# Nanobody mutations at the surface of a DUF3343 protein

The target was a DUF3343 domain-containing protein from Sporomusaceae.

Target sequence: MPYWVITFPSVYQAYRAEKLLLQAGLPGKLIAVPRQLSGSCEGLALRLESEETARQAVECLKQAGVPLLKEAFSIAK

Starting nanobody, numbered sequentially: QVQLQESGGGLVQPGGSLRLSCAASGSISNIILMGWYRQTPGNQRELVATILSSGSIIYADSLKGRFTISRENAENTVYLQMNSLKPEDTAIYYCKYLLLLSPDVLVSYWGQGTQVTVSS

In silico complex, binder last:
């Protein structure tokens, strides 16, 4: 089953996003950026378990002014 | 400062319905989300439903289809329609607003809670 990942321009923004999403009822898990991703990303990403929660998380983060590097996308397990 | 007024709780029979209301007043700024949580003694507050400023809605998986969150156009009032109530829905229901007061400053406001009791 795939999981969904959001990436950030810095570790600070990844932690900020985790705290915000916890308050919103959308807790994501901080993980190392998956090796399937091409390009240079910061070392942390947020993992979410469904497309719906990932989409809602992106909306919430954008509304709160949290900058994103890559918006939610799926990673095959 | 923001004040939240909850109403609509009470005693209901299994299978019944209740509609909770949460009216917000005071200095209301950029709302990120509004929502409902519930709590039973000895447990942490659990999500029931939230509505994002965009209109997107998040429900707890177990409550999907029985509960509906909605809001007024002015975004000063959020509602929770609870249908097909079960004894396990008995809890104190809290409303929550999350506001962005300034860049990087998020503040949560909680209501005092309203008791919902579903008699077996």
């Amino acid at each position: 089953m795939p999981y969904w990942v959001i990436t950030f321009p810095s570790v600070y923004q990844a932690y900020r996003a985790e705290k915000l999403l916890l308050q919103a009822g959308l807790p994501g898990k901080l993980i190392a950026v998956p090796r399937q991703l091409s390009g240079s990303c910061e070392g942390l990403a947020l993992r979410l378990e469904s497309e719906e929660t990932a989409r809602q998380a992106v909306e919430c983060l954008k509304q709160a002014g949290v900058p994103l590097l890559k918006e939610a996308f799926s990673i095959a397990k | 400062q923001v004040q939240l007024q909850e109403s609509g709780g009470g005693l209901v029979q299994p299978g019944g319905s209740l509609r909770l209301s949460c009216a917000a007043s005071g200095s209301i700024s950029n709302i990120i989300l509004m929502g409902w949580y519930r709590q039973t003694p000895g447990n942490q507050r659990e999500l029931v439903a939230t509505i994002l400023s965009s209109g997107s809605i998040i429900y707890a998986d177990s409550l999907k289809g029985r509960f509906t969150i909605s809001r007024e156009n002015a975004e000063n009032t959020v509602y929770l329609q609870m249908n097909s109530l079960k004894p396990e829905d008995t809890a104190i229901y809290y409303c929550k607003y999350l506001l962005l007061l300034s860049p990087d400053v998020l503040v949560s406001y909680w209501g005092q809670g309203t008791q919902v009791t579903v008699s077996s």

All structures and effects described here came from comparing computational predictions, and none was measured.

## The CDR loops along the target helices

The first trial combined Ile57Thr in CDR2 with Leu98Val in CDR3. The backbone of Ile57 had hydrogen-bonded to target Gln56, while Leu98 lay against target Gln23. The pair was predicted to be neutral, so the starting design remained the parent. Thr57 kept the bond, which needs no particular side chain, and the shorter Val98 only grazed Gln23.

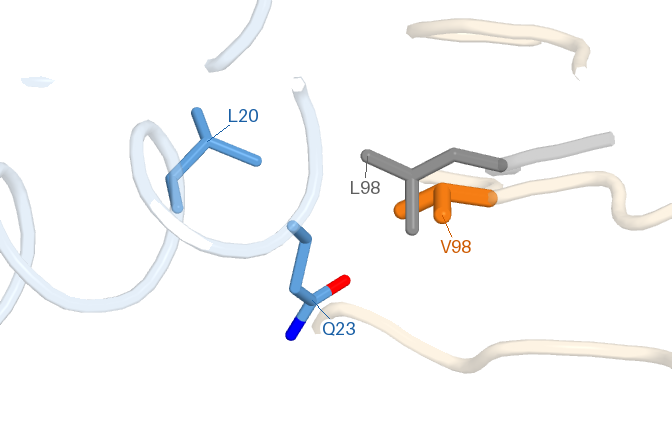
Leu98Val near target Leu20 and Gln23, with the old side chain in gray, the new in orange and target residues in blue. The close-ups each come from a single predicted structure, whose polar contacts are dashed; some don't hold up in repeat predictions, and the text doesn't count them.

Asp104Gly removed a CDR3 carboxylate that formed a salt bridge with target Arg16. The predicted effect was negligible, and the mutation was not retained. Glycine scarcely reached Arg16, suggesting that the bridge contributed little.

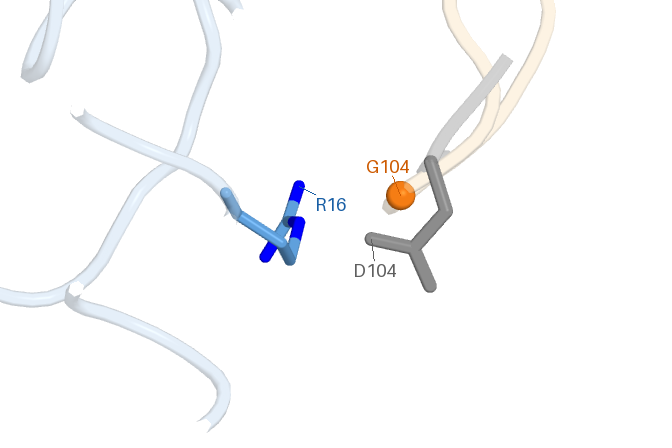
Asp104Gly beside target Arg16.

Ile31Val, at a CDR1 position without stable target contact, was next paired with Ile57Lys, at the position bonded to target Gln56. This design ranked better and became the parent. Val31 still made no consistent contact, and Lys57 only brushed Gln56. The contacts did not explain the gain, and neither mutation could be credited alone.

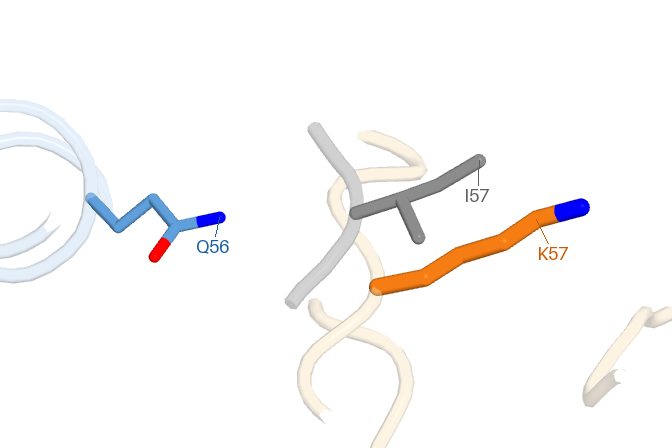
Ile57Lys beside target Gln56.

Ile32Phe and Leu33Tyr placed aromatic rings in CDR1, where the old side chains rested on target Ala64 and Ala24, respectively. Together they were predicted to be strongly deleterious and were discarded. No reliable pose emerged; one or both rings may have been too bulky for this closely fitted surface.

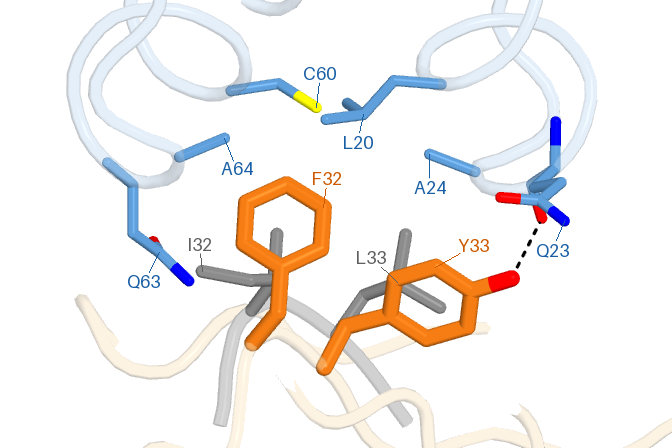
Ile32Phe and Leu33Tyr among target Leu20, Gln23, Ala24, Cys60, Gln63 and Ala64.

## CDR3 around target Arg16 and Gln23

In the parent, Asp104 both packed against target Arg16 and paired with its charge. Asp104Ser ranked about the same, leaving the parent in place. The small, uncharged serine made only marginal contact with Arg16, again implying a dispensable salt bridge.

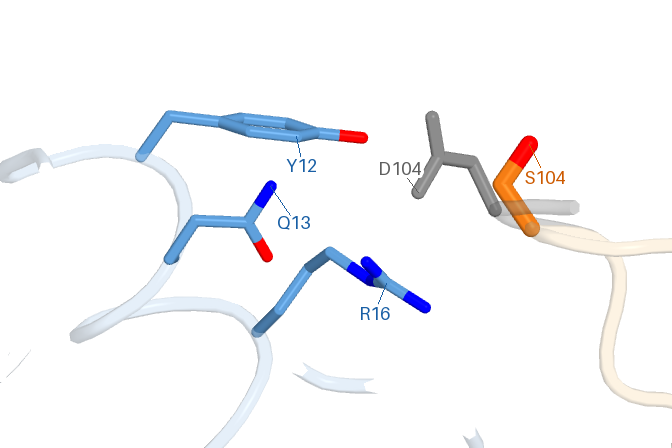
Asp104Ser near target Tyr12, Gln13 and Arg16.

Asp104Gly was then repeated in this parent, removing the same interactions with target Arg16. It too was predicted to be neutral and was set aside. Little contact remained, perhaps at no cost because exposed charges are nearly as well satisfied by water as by each other.

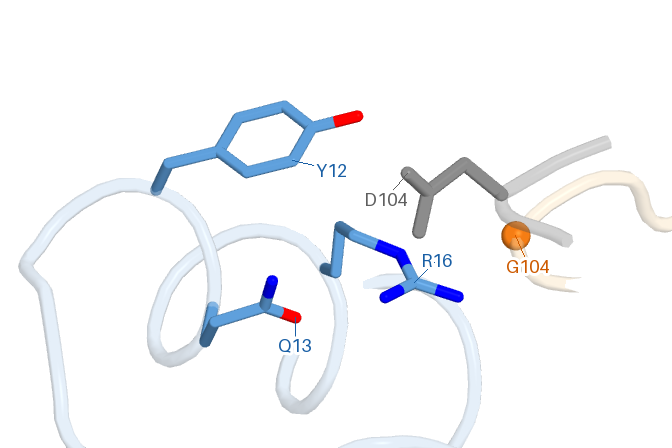
Asp104Gly near target Tyr12, Gln13 and Arg16.

The next trial joined Leu100Gly with Ser108Asn. Leu100 had packed against target Ala64, and Ser108 had hydrogen-bonded to target Gln23. Predicted binding was essentially unchanged, and neither mutation was kept. Gly100 lost stable contact, Asn108 preserved the bond, and binder Ser53 settled against target Gln63. The leucine appeared dispensable, although other changes may have offset its loss.

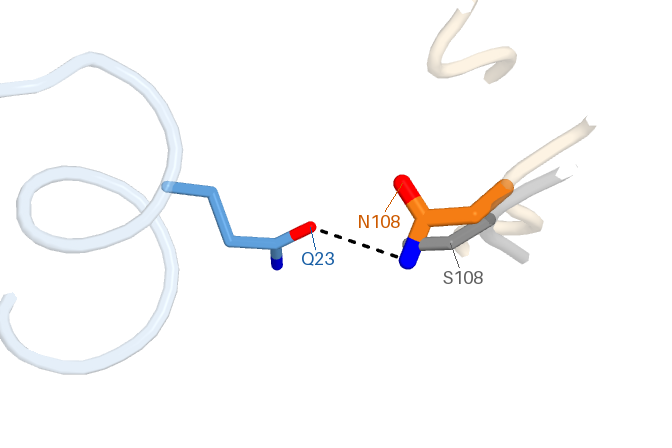
Ser108Asn beside target Gln23.

Ser108Asn alone tested the hydrogen-bonding partner of target Gln23. The predicted effect was again neutral, and the parent stood. The asparagine amide maintained the bond, so either small polar side chain seemed adequate.

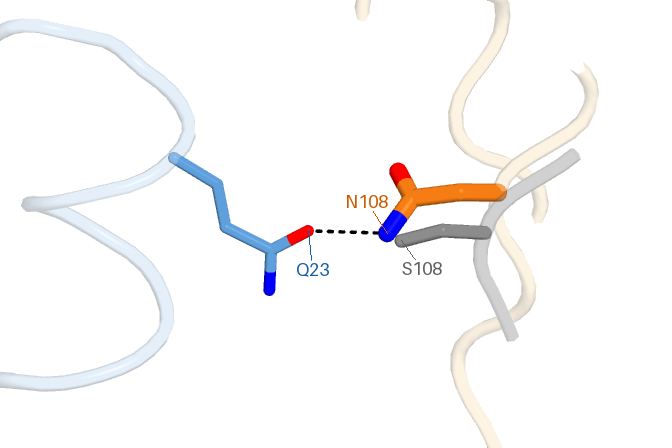
Ser108Asn on its own, next to target Gln23.

## The surface between the two target helices

Lys57Asn replaced a residue that only skimmed target Gln56, and the accompanying Leu98Asn replaced one packed against target Gln23. The combination was predicted to impair binding and was rejected. Asn57 restored the backbone bond to Gln56, while Asn98 made little contact with Gln23. Losing leucine's nonpolar surface may have been costly, but so may losing the lysine.

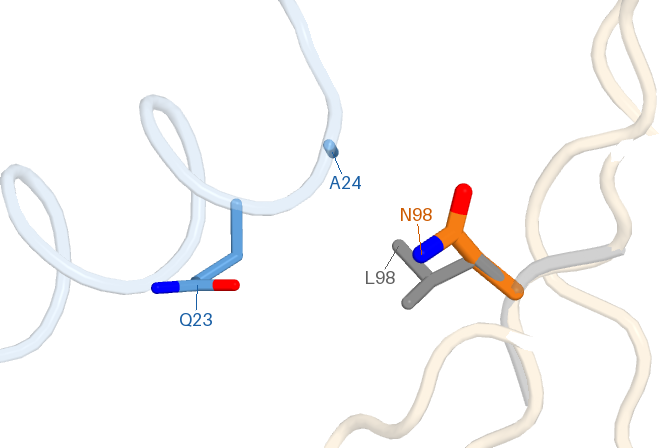
Leu98Asn near target Gln23 and Ala24, with the old binder laid onto the new pose.

Ile32Tyr enlarged the CDR1 side chain resting on target Ala64. It ranked worse than the parent and was dropped. The tyrosine nevertheless contacted target Leu20, Cys60, Gln63 and Ala64 and hydrogen-bonded to the Cys60 backbone, while binder Leu47 gained contact with target Gly25. Accommodating the ring may have disturbed the fit, consistent with the earlier design containing Phe32.

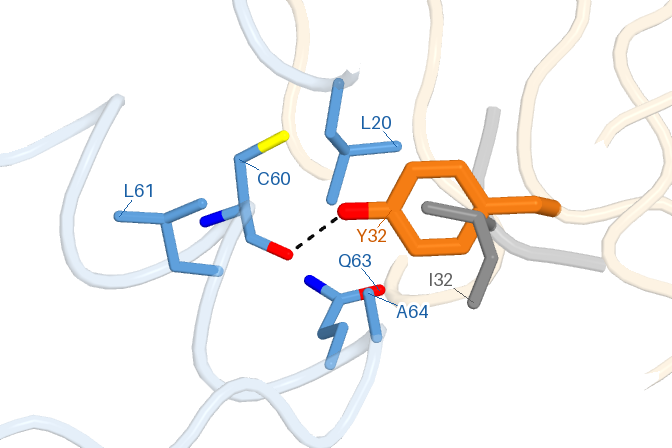
Ile32Tyr among target Leu20, Cys60, Leu61, Gln63 and Ala64.

Leu98Phe and Ser108Arg enlarged two neighbors of target Gln23, the first a packing contact and the second a hydrogen-bonding partner. The predicted effect was strongly negative, so the parent was retained. The complex could not be placed with confidence. Crowding around Gln23 was plausible, but could not be attributed to either mutation.

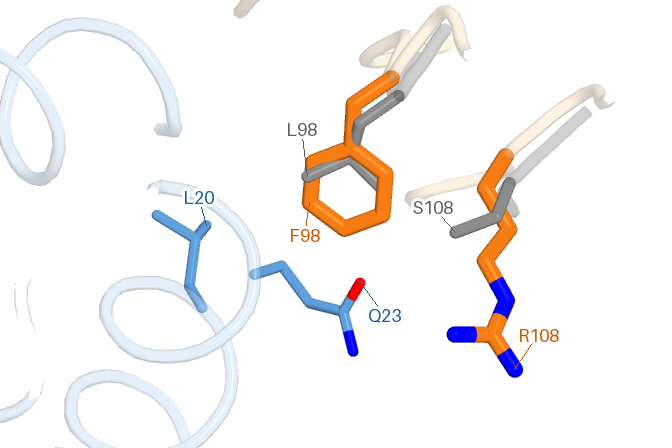
Leu98Phe and Ser108Arg near target Leu20 and Gln23.

Leu98Trp and Leu106Trp replaced the CDR3 leucines lying against target Gln23 and Leu20, respectively. The pair was predicted to improve binding and gave a new parent. Trp98 contacted Leu20 and Gln23, while Trp106 spanned target Arg16, Leu20, Ala64 and Val66 and hydrogen-bonded to the Ala64 backbone. Binder Val31 and Asp104 gained backbone hydrogen bonds to target Gln63 and Arg16, respectively, and binder Ser53 packed against Gln63. An indole offers a broad nonpolar face and an NH donor, which seemed well matched to the site around position 106, although this trial could not separate the two tryptophans.

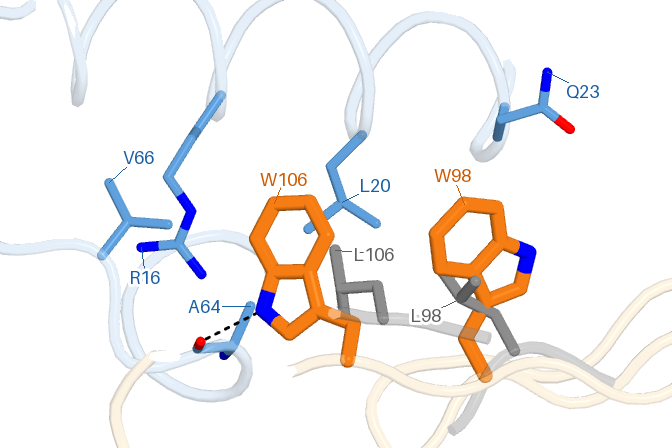
Leu106Trp and Leu98Trp among target Arg16, Leu20, Gln23, Ala64 and Val66.

## CDR1 and CDR3 around target Gln23 and Ala24

Leu33Ile changed only the branching of the side chain on target Ala24. It was predicted to be deleterious and was not adopted. Ile33 touched target Leu20, Ala24 and Cys60, and binder Pro103 gained a backbone bond to target Arg16. However, binder Val31 and Ser53 lost their contacts with target Gln63, as did Leu52 with target Gln56. Branching nearer the backbone may have shifted CDR1 and CDR2 away from that helix.

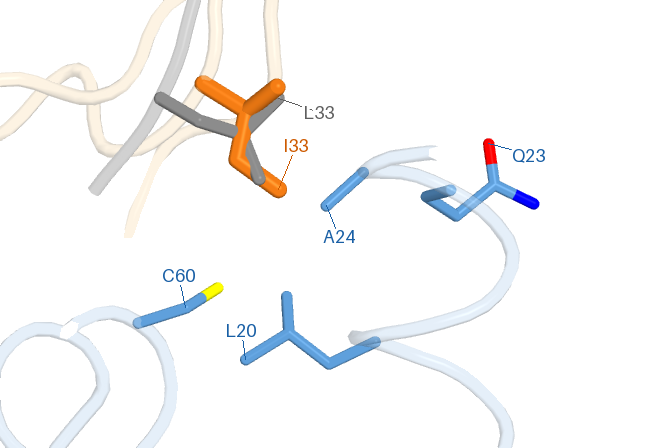
Leu33Ile among target Leu20, Gln23, Ala24 and Cys60.

Trp98Leu restored the original residue where tryptophan had packed against target Leu20 and Gln23. The reversion ranked better and became the parent. Leu98 touched both residues only lightly, and binder Asp104 lost its backbone bond to target Arg16, so the contacts offered no clear explanation. The comparison did isolate Leu106Trp as the source of the earlier gain, which Trp98 had apparently dampened.

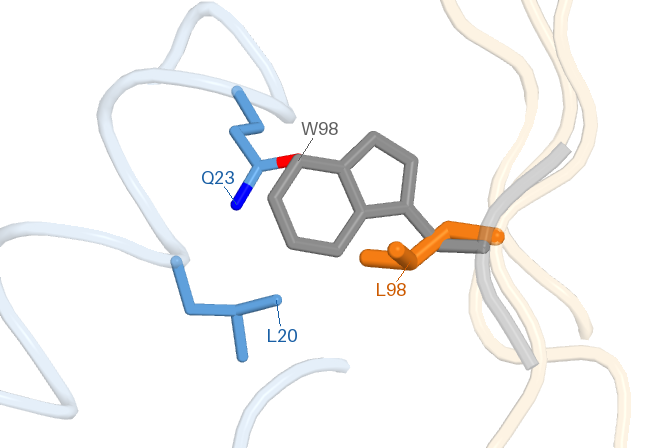
Trp98Leu near target Leu20 and Gln23.

Lys96His altered a CDR3 residue that hydrogen-bonded to target Gln23. The predicted effect was negative, and lysine was kept. His96 hardly reached Gln23, and binder Leu52 and Ser56 lost packing against target Gln56, although Asp104 regained its salt bridge with target Arg16. The shorter, more rigid histidine probably could not position a donor as lysine did.

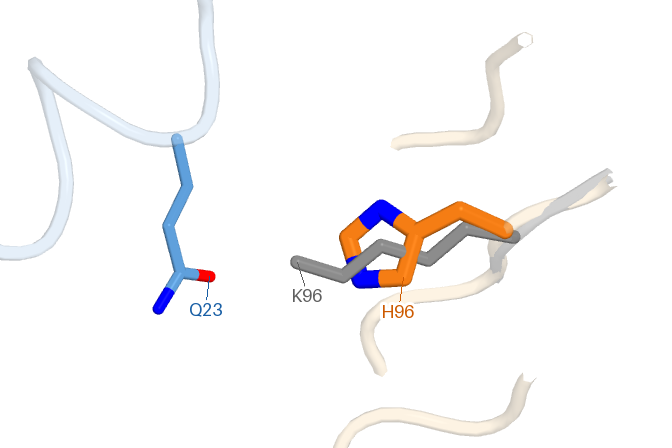
Lys96His beside target Gln23.

Leu98Gly was combined with Asp104Leu. Both old residues made only light contacts, Leu98 with target Leu20 and Gln23, and Asp104 with target Arg16. The design ranked far worse and was discarded. Gly98 had no stable contact, and Leu104 merely grazed target Tyr12. Binder Val31 and Ser53 lost their respective bond and packing with target Gln63, and Ile32 left target Ala64. New interactions of binder Leu52, Ser53 and Lys96 with target Glu59, Gln63 and Gln23, respectively, did not compensate. Glycine may have loosened CDR3, but a penalty from Leu104 could not be excluded.

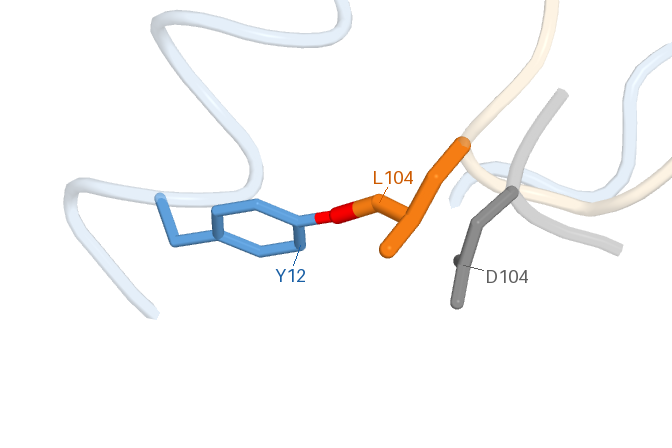
Asp104Leu near target Tyr12, with the old binder laid onto the new pose.

## The interface as a whole

The best design carried Ile31Val, Ile57Lys and Leu106Trp. It ranked far better than the starting nanobody, and its interface was predicted with moderate confidence.

Final sequence: QVQLQESGGGLVQPGGSLRLSCAASGSISNVILMGWYRQTPGNQRELVATILSSGSKIYADSLKGRFTISRENAENTVYLQMNSLKPEDTAIYYCKYLLLLSPDVWVSYWGQGTQVTVSS

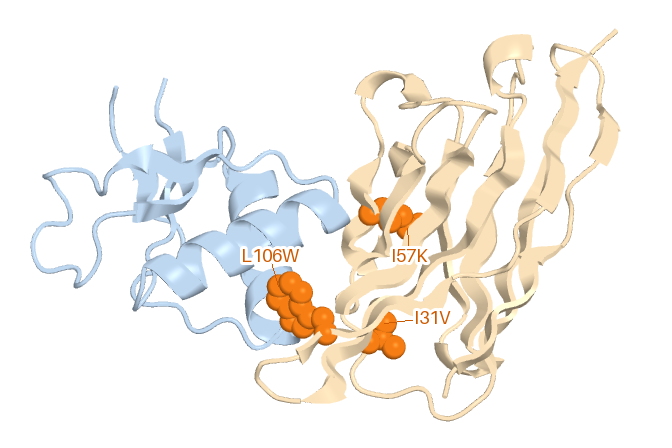
The final complex, with the target in pale blue, the binder in pale orange and side chains differing from the start as orange spheres.

The predictions favored tryptophan at binder position 106, covering target Arg16, Leu20, Ala64 and Val66 and bonding to the Ala64 backbone. Elsewhere they favored aliphatic side chains, with Ile32 against target Gln63 and Ala64, Leu33 on target Ala24, and leucine at 98. Lys96 was preferred to histidine as a hydrogen-bonding partner for target Gln23. Val31 and Lys57 were supported only as a pair.

Several unmutated binder residues completed the modelled interface. Tyr37 and Thr50 bonded to the backbone of target Gln23 and Ala24, and Ser54 and Ser56 to target Glu59. Leu52 packed against target Gln56 and Cys60, Ser53 against Gln63, and Ile58 against Gly25 and Leu26. Before Trp106 was introduced, position 104 tolerated glycine or serine, 108 tolerated asparagine, and 100 tolerated glycine alongside Asn108.

The predictions argued against Tyr32, Ile33, His96 and Trp98, and against the pairs Phe32 with Tyr33, Asn57 with Asn98, Phe98 with Arg108, and Gly98 with Leu104. Additional contacts alone were a poor guide: added bulk was favored at position 106, but not at 32 or 98.